The binder covered a surface of a bacterial MobA-like NTP transferase domain-containing protein where exposed hydrophobic side chains lay among charged ones, on helices and neighbouring loops. It was a 91-residue minibinder that met this surface with its first and third helices. All structures and changes in binding described here were computed, and none was measured.

Target sequence: MSFSGIVLNGGSSTRMGRDKSEIFYKGRRLLDIAIDSLLAADAYDVVIVGGVTKFNFTGERVTYCEDLFPNEGPLGGVITGLKSVKSDIAMILACDYLDVDRSLILECISKLDSRNMVFPVYEGKDQYLFSAIRVDTLHELELQFMKGVRSIHKATANLDCQSYESSSPGKLRSANTPSQLNED

Starting binder: MDDESERYLRFMEIWLKQAEKLYRQFRDMGDEEFDEIYEEFKRRFLGLLERFREAEDDEEQFEILQEALRLETEFRRKLREYFRRERERRR

Co-folded model of the target and the binder:
Amino acid sequence: MSFSGIVLNGGSSTRMGRDKSEIFYKGRRLLDIAIDSLLAADAYDVVIVGGVTKFNFTGERVTYCEDLFPNEGPLGGVITGLKSVKSDIAMILACDYLDVDRSLILECISKLDSRNMVFPVYEGKDQYLFSAIRVDTLHELELQFMKGVRSIHKATANLDCQSYESSSPGKLRSANTPSQLNED
Amino acid sequence: MDDESERYLRFMEIWLKQAEKLYRQFRDMGDEEFDEIYEEFKRRFLGLLERFREAEDDEEQFEILQEALRLETEFRRKLREYFRRERERRR
Repeated sequence: MSFSGIVLNGGSSTRMGRDKSEIFYKGRRLLDIAIDSLLAADAYDVVIVGGVTKFNFTGERVTYCEDLFPNEGPLGGVITGLKSVKSDIAMILACDYLDVDRSLILECISKLDSRNMVFPVYEGKDQYLFSAIRVDTLHELELQFMKGVRSIHKATANLDCQSYESSSPGKLRSANTPSQLNED
Repeated sequence: MDDESERYLRFMEIWLKQAEKLYRQFRDMGDEEFDEIYEEFKRRFLGLLERFREAEDDEEQFEILQEALRLETEFRRKLREYFRRERERRR
């Protein structure tokens, strides 16, 4: 099943004033971990949304897209990515999952079925920024965004969404800065 | 124009600009079908922008905005179908 990747690279920590993409883990940039994991999972294309770093990829599978709604939270970034992907299914991936890999991504994709969106639960919290989503969900997300909704949870409240328990839950751990986003 | 009308217009402008950017990005590789998908969208969308300027209240403007969203959604669906068929033809 063909899917696209959406890497949320914007929304630097206000406390640190830096892009999350410039944080290293075990010698690798968090942004690079996210991109490489999606490519290893055979994503048809990968769209990087936001951030200040421009990327030069000669393979044409990875592109950069400016966030259409800067400083309005992650929902705007998701909307931006969904407008640019080429498949009917996308994997949303924030740059804060330290141990993300091919198998974790494919597990998520395999749970989508005919639903609008699926995401794992980790430590009692729905992981909306590690999720598989049908691209035609964009219509409802934009409608809610136009009404002023900024929470992904609220924007998807009336959609067919499903959480699941990962077979490898420890791989869902994230950096400290992104944990503030999961408290919502 | 009030704050709500300006915000609605901004969404419509973003959608139109995005569609134009996508069209320019791929028009050298596209064919007559690709051109027609974009031109149909543009013609109908500009009609909605004209109606938006003539609307008298926020409720009418929001209804036009919703119609514009449906049109943009249809446009992107047609483009995804087009690119899928083109990929299959090249295999």

The binder's first helix lay against target Leu68, Phe69, Glu142, Phe145 and Met146. Its third helix ran from target Met146 past His139 and Lys83 to Asp88. Each candidate carried one new mutation and was compared with the working design, the best binder up to that point.

## Candidate 1: R80F

Relative to the starting design, R80F made the predicted interaction much weaker. Binder Arg80, on the third helix, had formed a salt bridge with target Asp88 and rested against Val135. Phenylalanine could not supply that charge. No reliable bound arrangement emerged, so its contacts could not be interpreted.

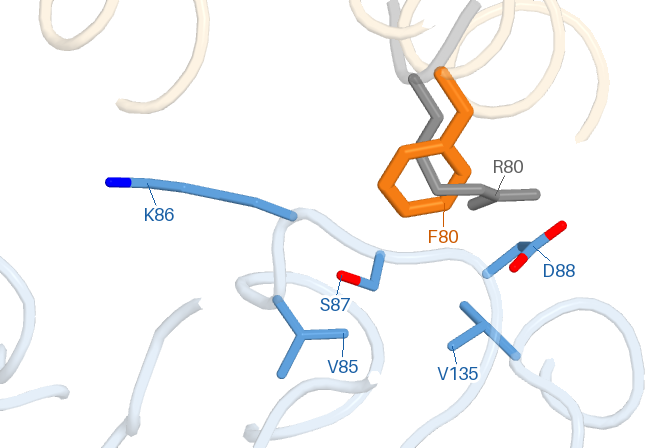
R80F near target Asp88 and Val135, with the old side chain in gray, the new one in orange and target residues in blue. These views use one predicted model apiece and draw its polar contacts as dashes; the text follows the consensus of the predictions, so the two can differ.

## Candidate 2: R80Y

The verdict on R80Y was strongly detrimental to predicted binding. Tyrosine offered a hydroxyl capable of hydrogen bonding, but no positive charge for target Asp88. The binder's placement was again too uncertain to read, and Arg80 stayed.

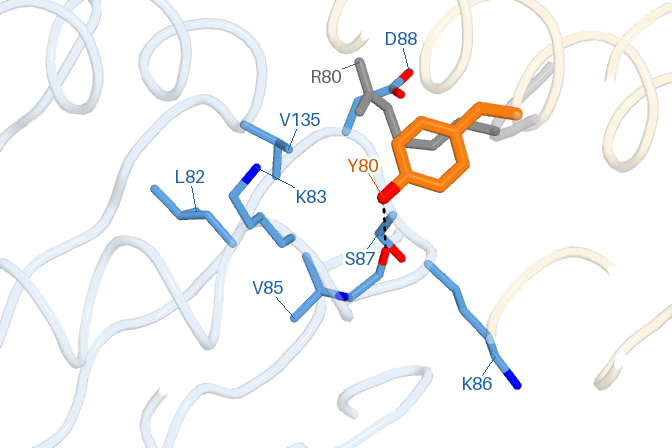
R80Y with target Lys86, Asp88 and Val135.

## Candidate 3: Q18N

In a word, the prediction for Q18N was better. On the binder's first helix, Gln18 and the shorter Asn18 both leaned on target Leu68, while binder Lys21 gained a salt bridge to target Glu66. The smaller amide may have let the helix settle differently. Q18N entered the working design.

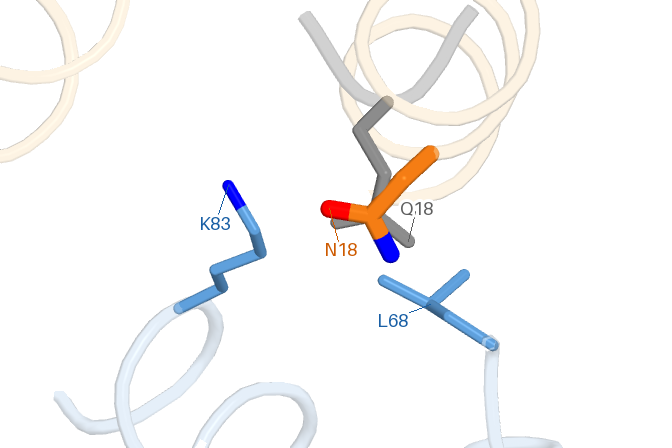
Q18N with target Leu68 and Lys83.

## Candidate 4: R84Q

The binder bearing R84Q was predicted to perform like the working design. Binder Arg84, on the third helix, had paired with target Asp88, whereas glutamine only grazed residues 86 to 88 of that loop. The salt bridge seemed dispensable, perhaps because binder Arg80 served the same carboxylate. The mutation was not kept.

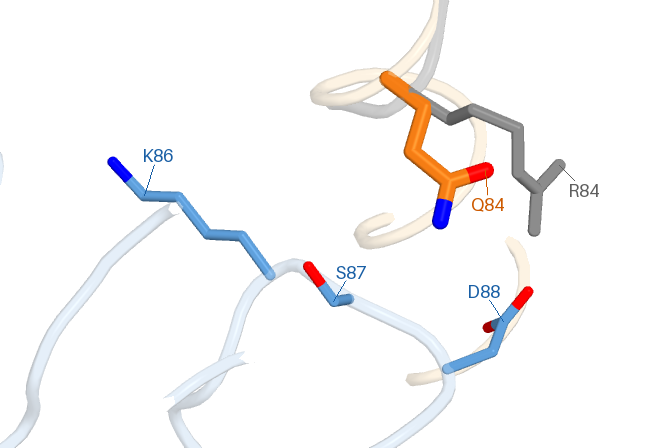
R84Q with target Lys86, Ser87 and Asp88.

## Candidate 5: W15F

Relative to the working design, W15F weakened the modelled interaction. Binder Trp15, on the first helix, had hydrogen-bonded to target Glu142 and lain against it and Met146. Phenylalanine touched target Leu68, Phe69, Lys83 and Met146 but had no ring NH to donate. Its new neighbours apparently did not repay the lost bond, and Trp15 stayed.

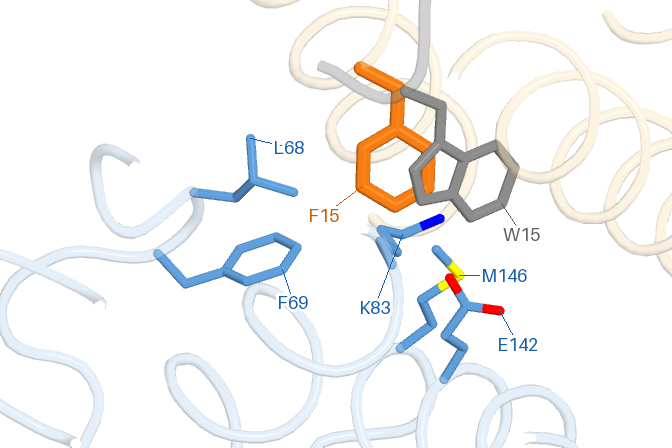
W15F with target Leu68, Phe69, Lys83, Glu142 and Met146.

## Candidate 6: F83W

F83W was judged beneficial to predicted binding. Both rings, on the binder's third helix, rested on target Lys86, and the broader indole plausibly covered the lysine's long side chain better. The gain came even though binder Lys21 lost its salt bridge to target Glu66. F83W joined Q18N in the working design.

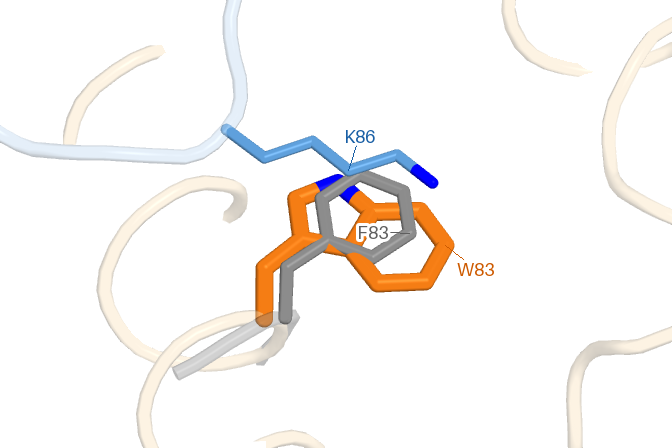
F83W with target Lys86.

## Candidate 7: E72D

The computed outcome of E72D could be summed up as better. Like Glu72, the binder's Asp72 formed a salt bridge with target Lys83 while sitting near the like-charged Glu142. The contacts changed across on the first helix, where binder Lys21 regained target Glu66, Leu22 met target Ser84, and Gln25 met target Thr63. A shorter acid on the third helix may have allowed closer seating. E72D was carried forward.

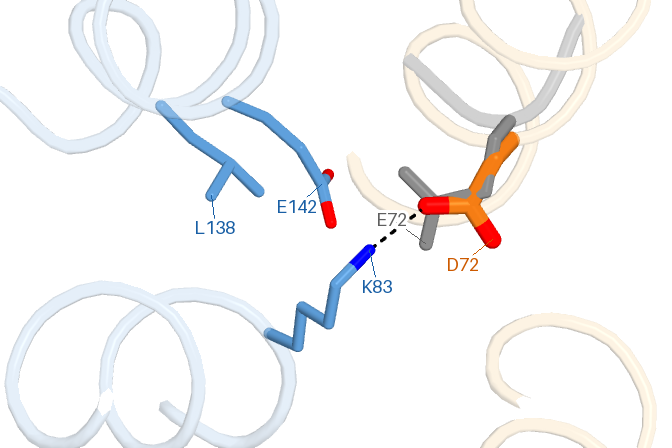
E72D with target Lys83, Leu138 and Glu142.

## Candidate 8: W15F

Tried on the updated background, W15F underperformed the working design in the prediction. Phenylalanine now lay against target Lys83, Glu142 and Met146, preserving tryptophan's packing partners but not its hydrogen bond to Glu142. That loss was common to both attempts, which suggested that the indole NH mattered, although ring size could also have contributed. Trp15 remained.

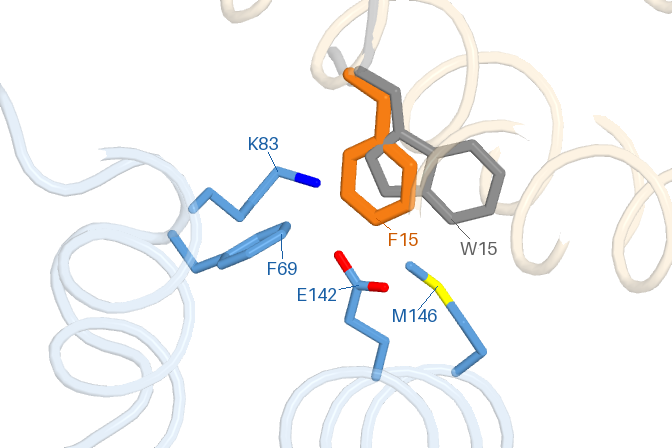
W15F with target Phe69, Lys83, Glu142 and Met146.

## Candidate 9: Q25R

Q25R left the predicted interaction neither stronger nor weaker. Arginine, on the binder's first helix, lay against Thr63 on a target strand, just as glutamine had. The added charge found no salt-bridge partner, and Gln25 was retained.

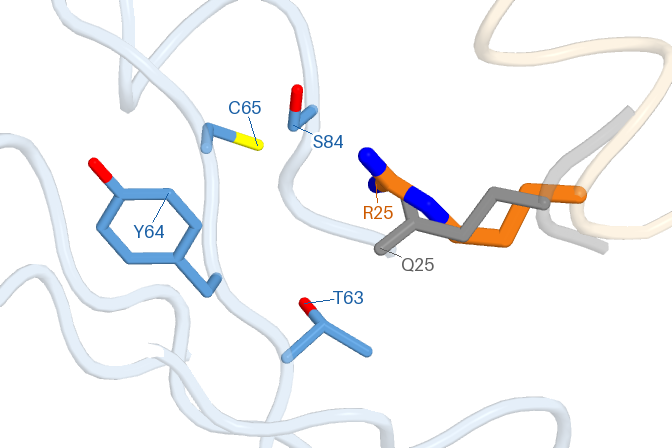
Q25R with target Thr63, Tyr64 and Ser84.

## Candidate 10: M29R

The modelled effect of M29R was inconsequential. Binder Met29, further along the first helix, had only brushed target Glu60 and Lys86. Arginine reached Glu60 but also brought positive charge near Lys86. The two effects may have cancelled, or the position may have been too peripheral to matter. Met29 stayed.

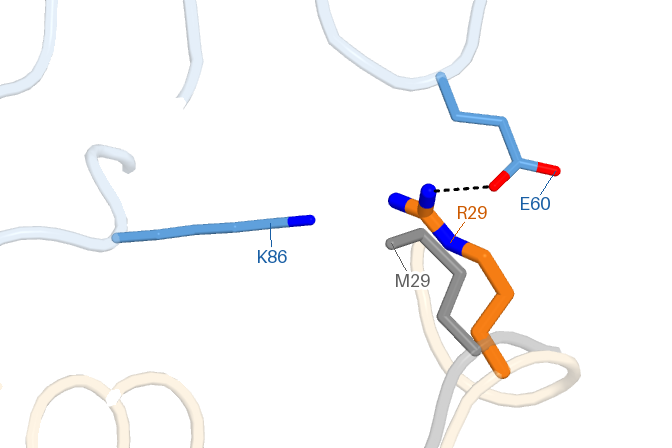
M29R with target Glu60 and Lys86.

## Candidate 11: R7K

The word for R7K, as predicted, was neutral. Binder Arg7, early in the first helix, had donated a hydrogen bond to the backbone of target Met146, which the shorter lysine scarcely reached. This bond at the rim seemed to contribute little. The working design was unchanged.

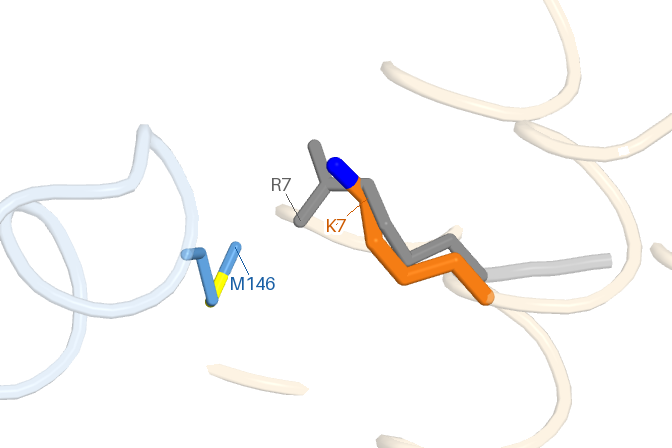
R7K with target Met146.

## Candidate 12: Q25H

The binder carrying Q25H was expected to bind about as well as the working design. Histidine kept the contact with target Thr63 and added a hydrogen bond to it, while binder Phe26 lost touch with that threonine. With glutamine, arginine and histidine all comparable, position 25 appeared tolerant. Gln25 remained.

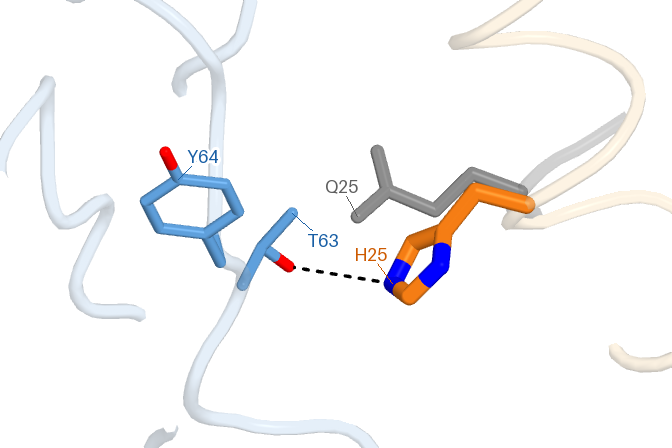
Q25H with target Thr63 and Tyr64.

## Candidate 13: M29Q

Against the working design, M29Q neither strengthened nor weakened predicted binding. Glutamine replaced methionine's glancing contacts with a hydrogen bond to target Lys86. An exposed bond competes with water and often yields little, and this second result fitted the view of position 29 as peripheral. The mutation was set aside.

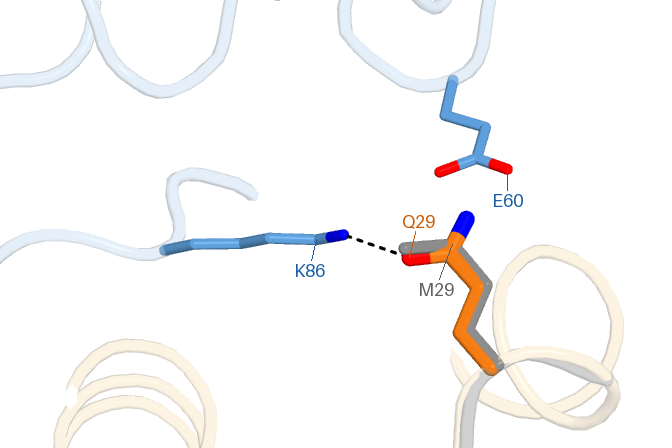
M29Q with target Glu60 and Lys86.

## Candidate 14: R70H

R70H proved inconsequential in the computed comparison. Binder Arg70, on the third helix, made only faint contact with target His139 in the working design, whereas histidine sat against it. The closer contact brought no evident benefit, and Arg70 was kept.

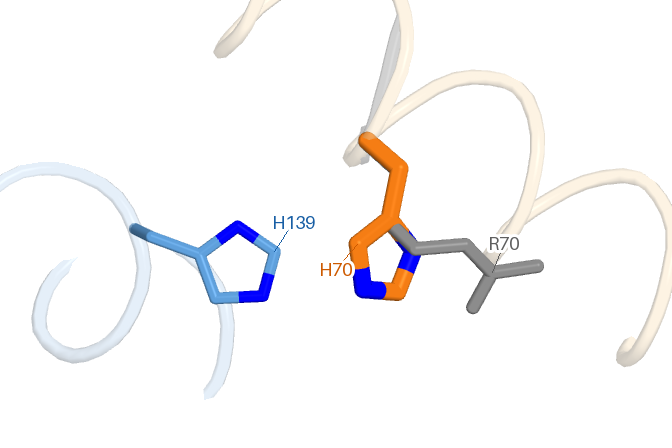
R70H with target His139.

## Candidate 15: R80L

Put briefly, R80L was predicted to be far worse. Leucine kept the contact with target Val135 and added Lys86 and Ser87, but gave up the salt bridge to Asp88. Binder Arg76 gained a hydrogen bond to the backbone of target Leu82 and escaped the nearby charge of Lys83, evidently without compensating. Phenylalanine, tyrosine and leucine all lacked arginine's charge, making the lost salt bridge the likeliest shared cause. Arg80 stayed.

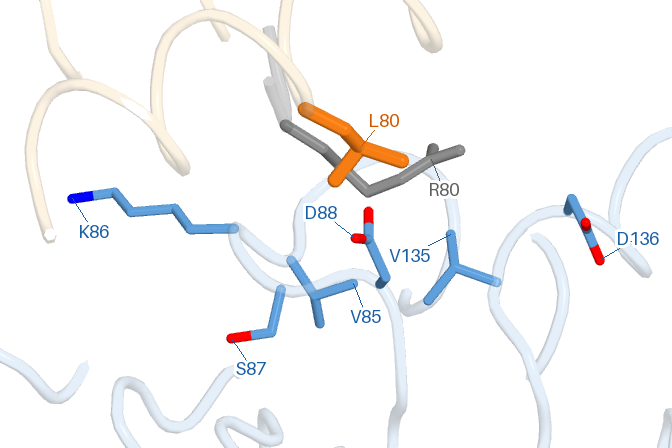
R80L with target Lys86, Ser87, Asp88 and Val135.

## Candidate 16: L69K

The binder bearing L69K fell short of the working design in predicted binding. Binder Leu69, on the third helix, had nestled against target His139, Glu142 and Leu143. Lysine hydrogen-bonded to the side chain and backbone of His139 and touched Glu142, Leu143 and Met146, but binder Thr73 lost its own bond to His139. Placing a charge in this partly hydrophobic site, at the expense of an existing bond, probably cost more than it gained. Leu69 was retained.

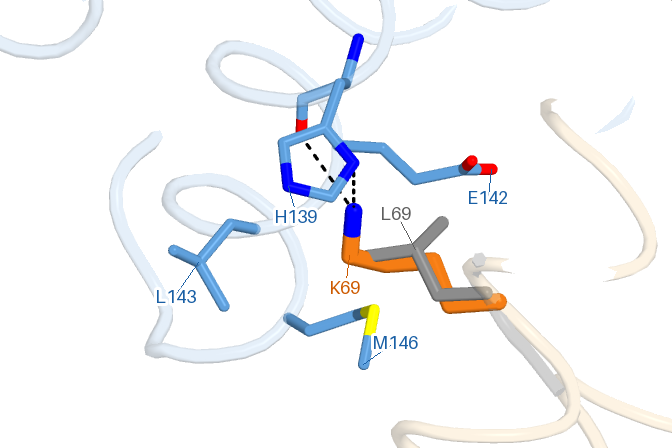
L69K with target His139, Glu142, Leu143 and Met146.

## Candidate 17: F26W

With F26W, the modelled interaction was no stronger or weaker than the working design's. Tryptophan, on the binder's first helix, kept phenylalanine's contacts with target Thr63 and Lys86 and extended to Glu60. Meanwhile binder Lys21 lost target Glu66, and Gln25 lost target Thr63. The larger ring seemed to trade one set of contacts for another, and Phe26 stayed.

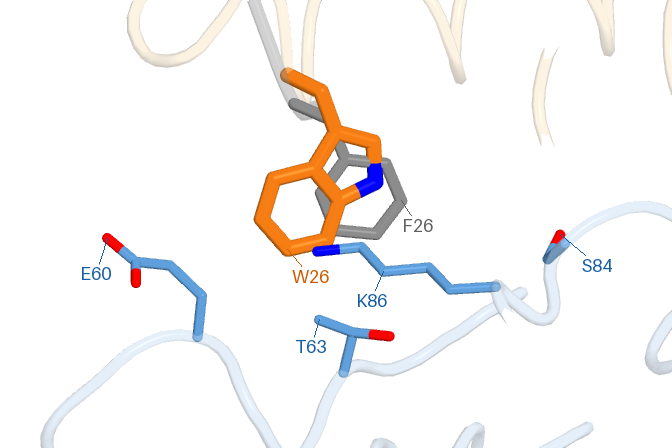
F26W with target Glu60, Thr63, Ser84 and Lys86.

## The final design

The best design was candidate 7, carrying Q18N/E72D/F83W. It was predicted to bind far better than the starting design, and its interface was modelled with confidence.

Final binder: MDDESERYLRFMEIWLKNAEKLYRQFRDMGDEEFDEIYEEFKRRFLGLLERFREAEDDEEQFEILQEALRLDTEFRRKLREYWRRERERRR

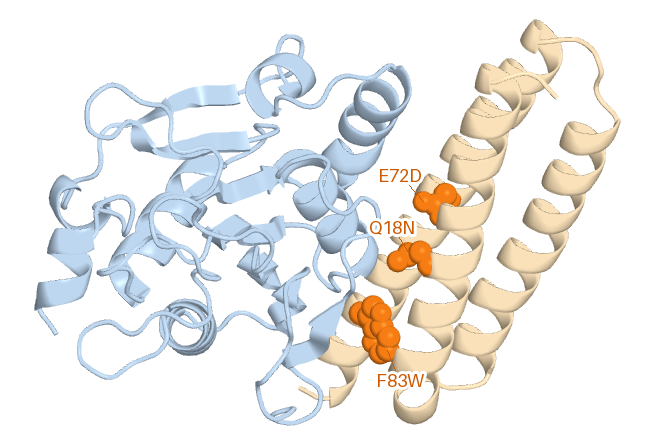
The final complex, with the target in pale blue, the binder in pale orange and side chains that differ from the start as orange spheres.

## What the target wanted

The predictions favored, above all, arginine at binder position 80, facing target Asp88. They also favored tryptophan at 15, hydrogen-bonding to target Glu142 beside Met146, and leucine at 69 against target His139 and Leu143. Binder Phe11, Ile14 and Leu65 covered the hydrophobic patch around target Leu68, Phe69 and Met146, while Thr73 and Arg76 supplied hydrogen bonds, though none of these five was varied.

The predicted gains came from adjusting size while keeping chemistry: a short amide at binder position 18 beside target Leu68, a short acid at 72 for target Lys83, and a broad aromatic ring at 83 over target Lys86. Binder positions 7, 25, 26, 29, 70 and 84 tolerated the substitutions tried, and extra contacts there brought no clear predicted gain. The changes to avoid, by these predictions, were an uncharged aromatic or aliphatic residue at 80, a ring without a hydrogen-bond donor at 15, and a lysine in place of the leucine at 69.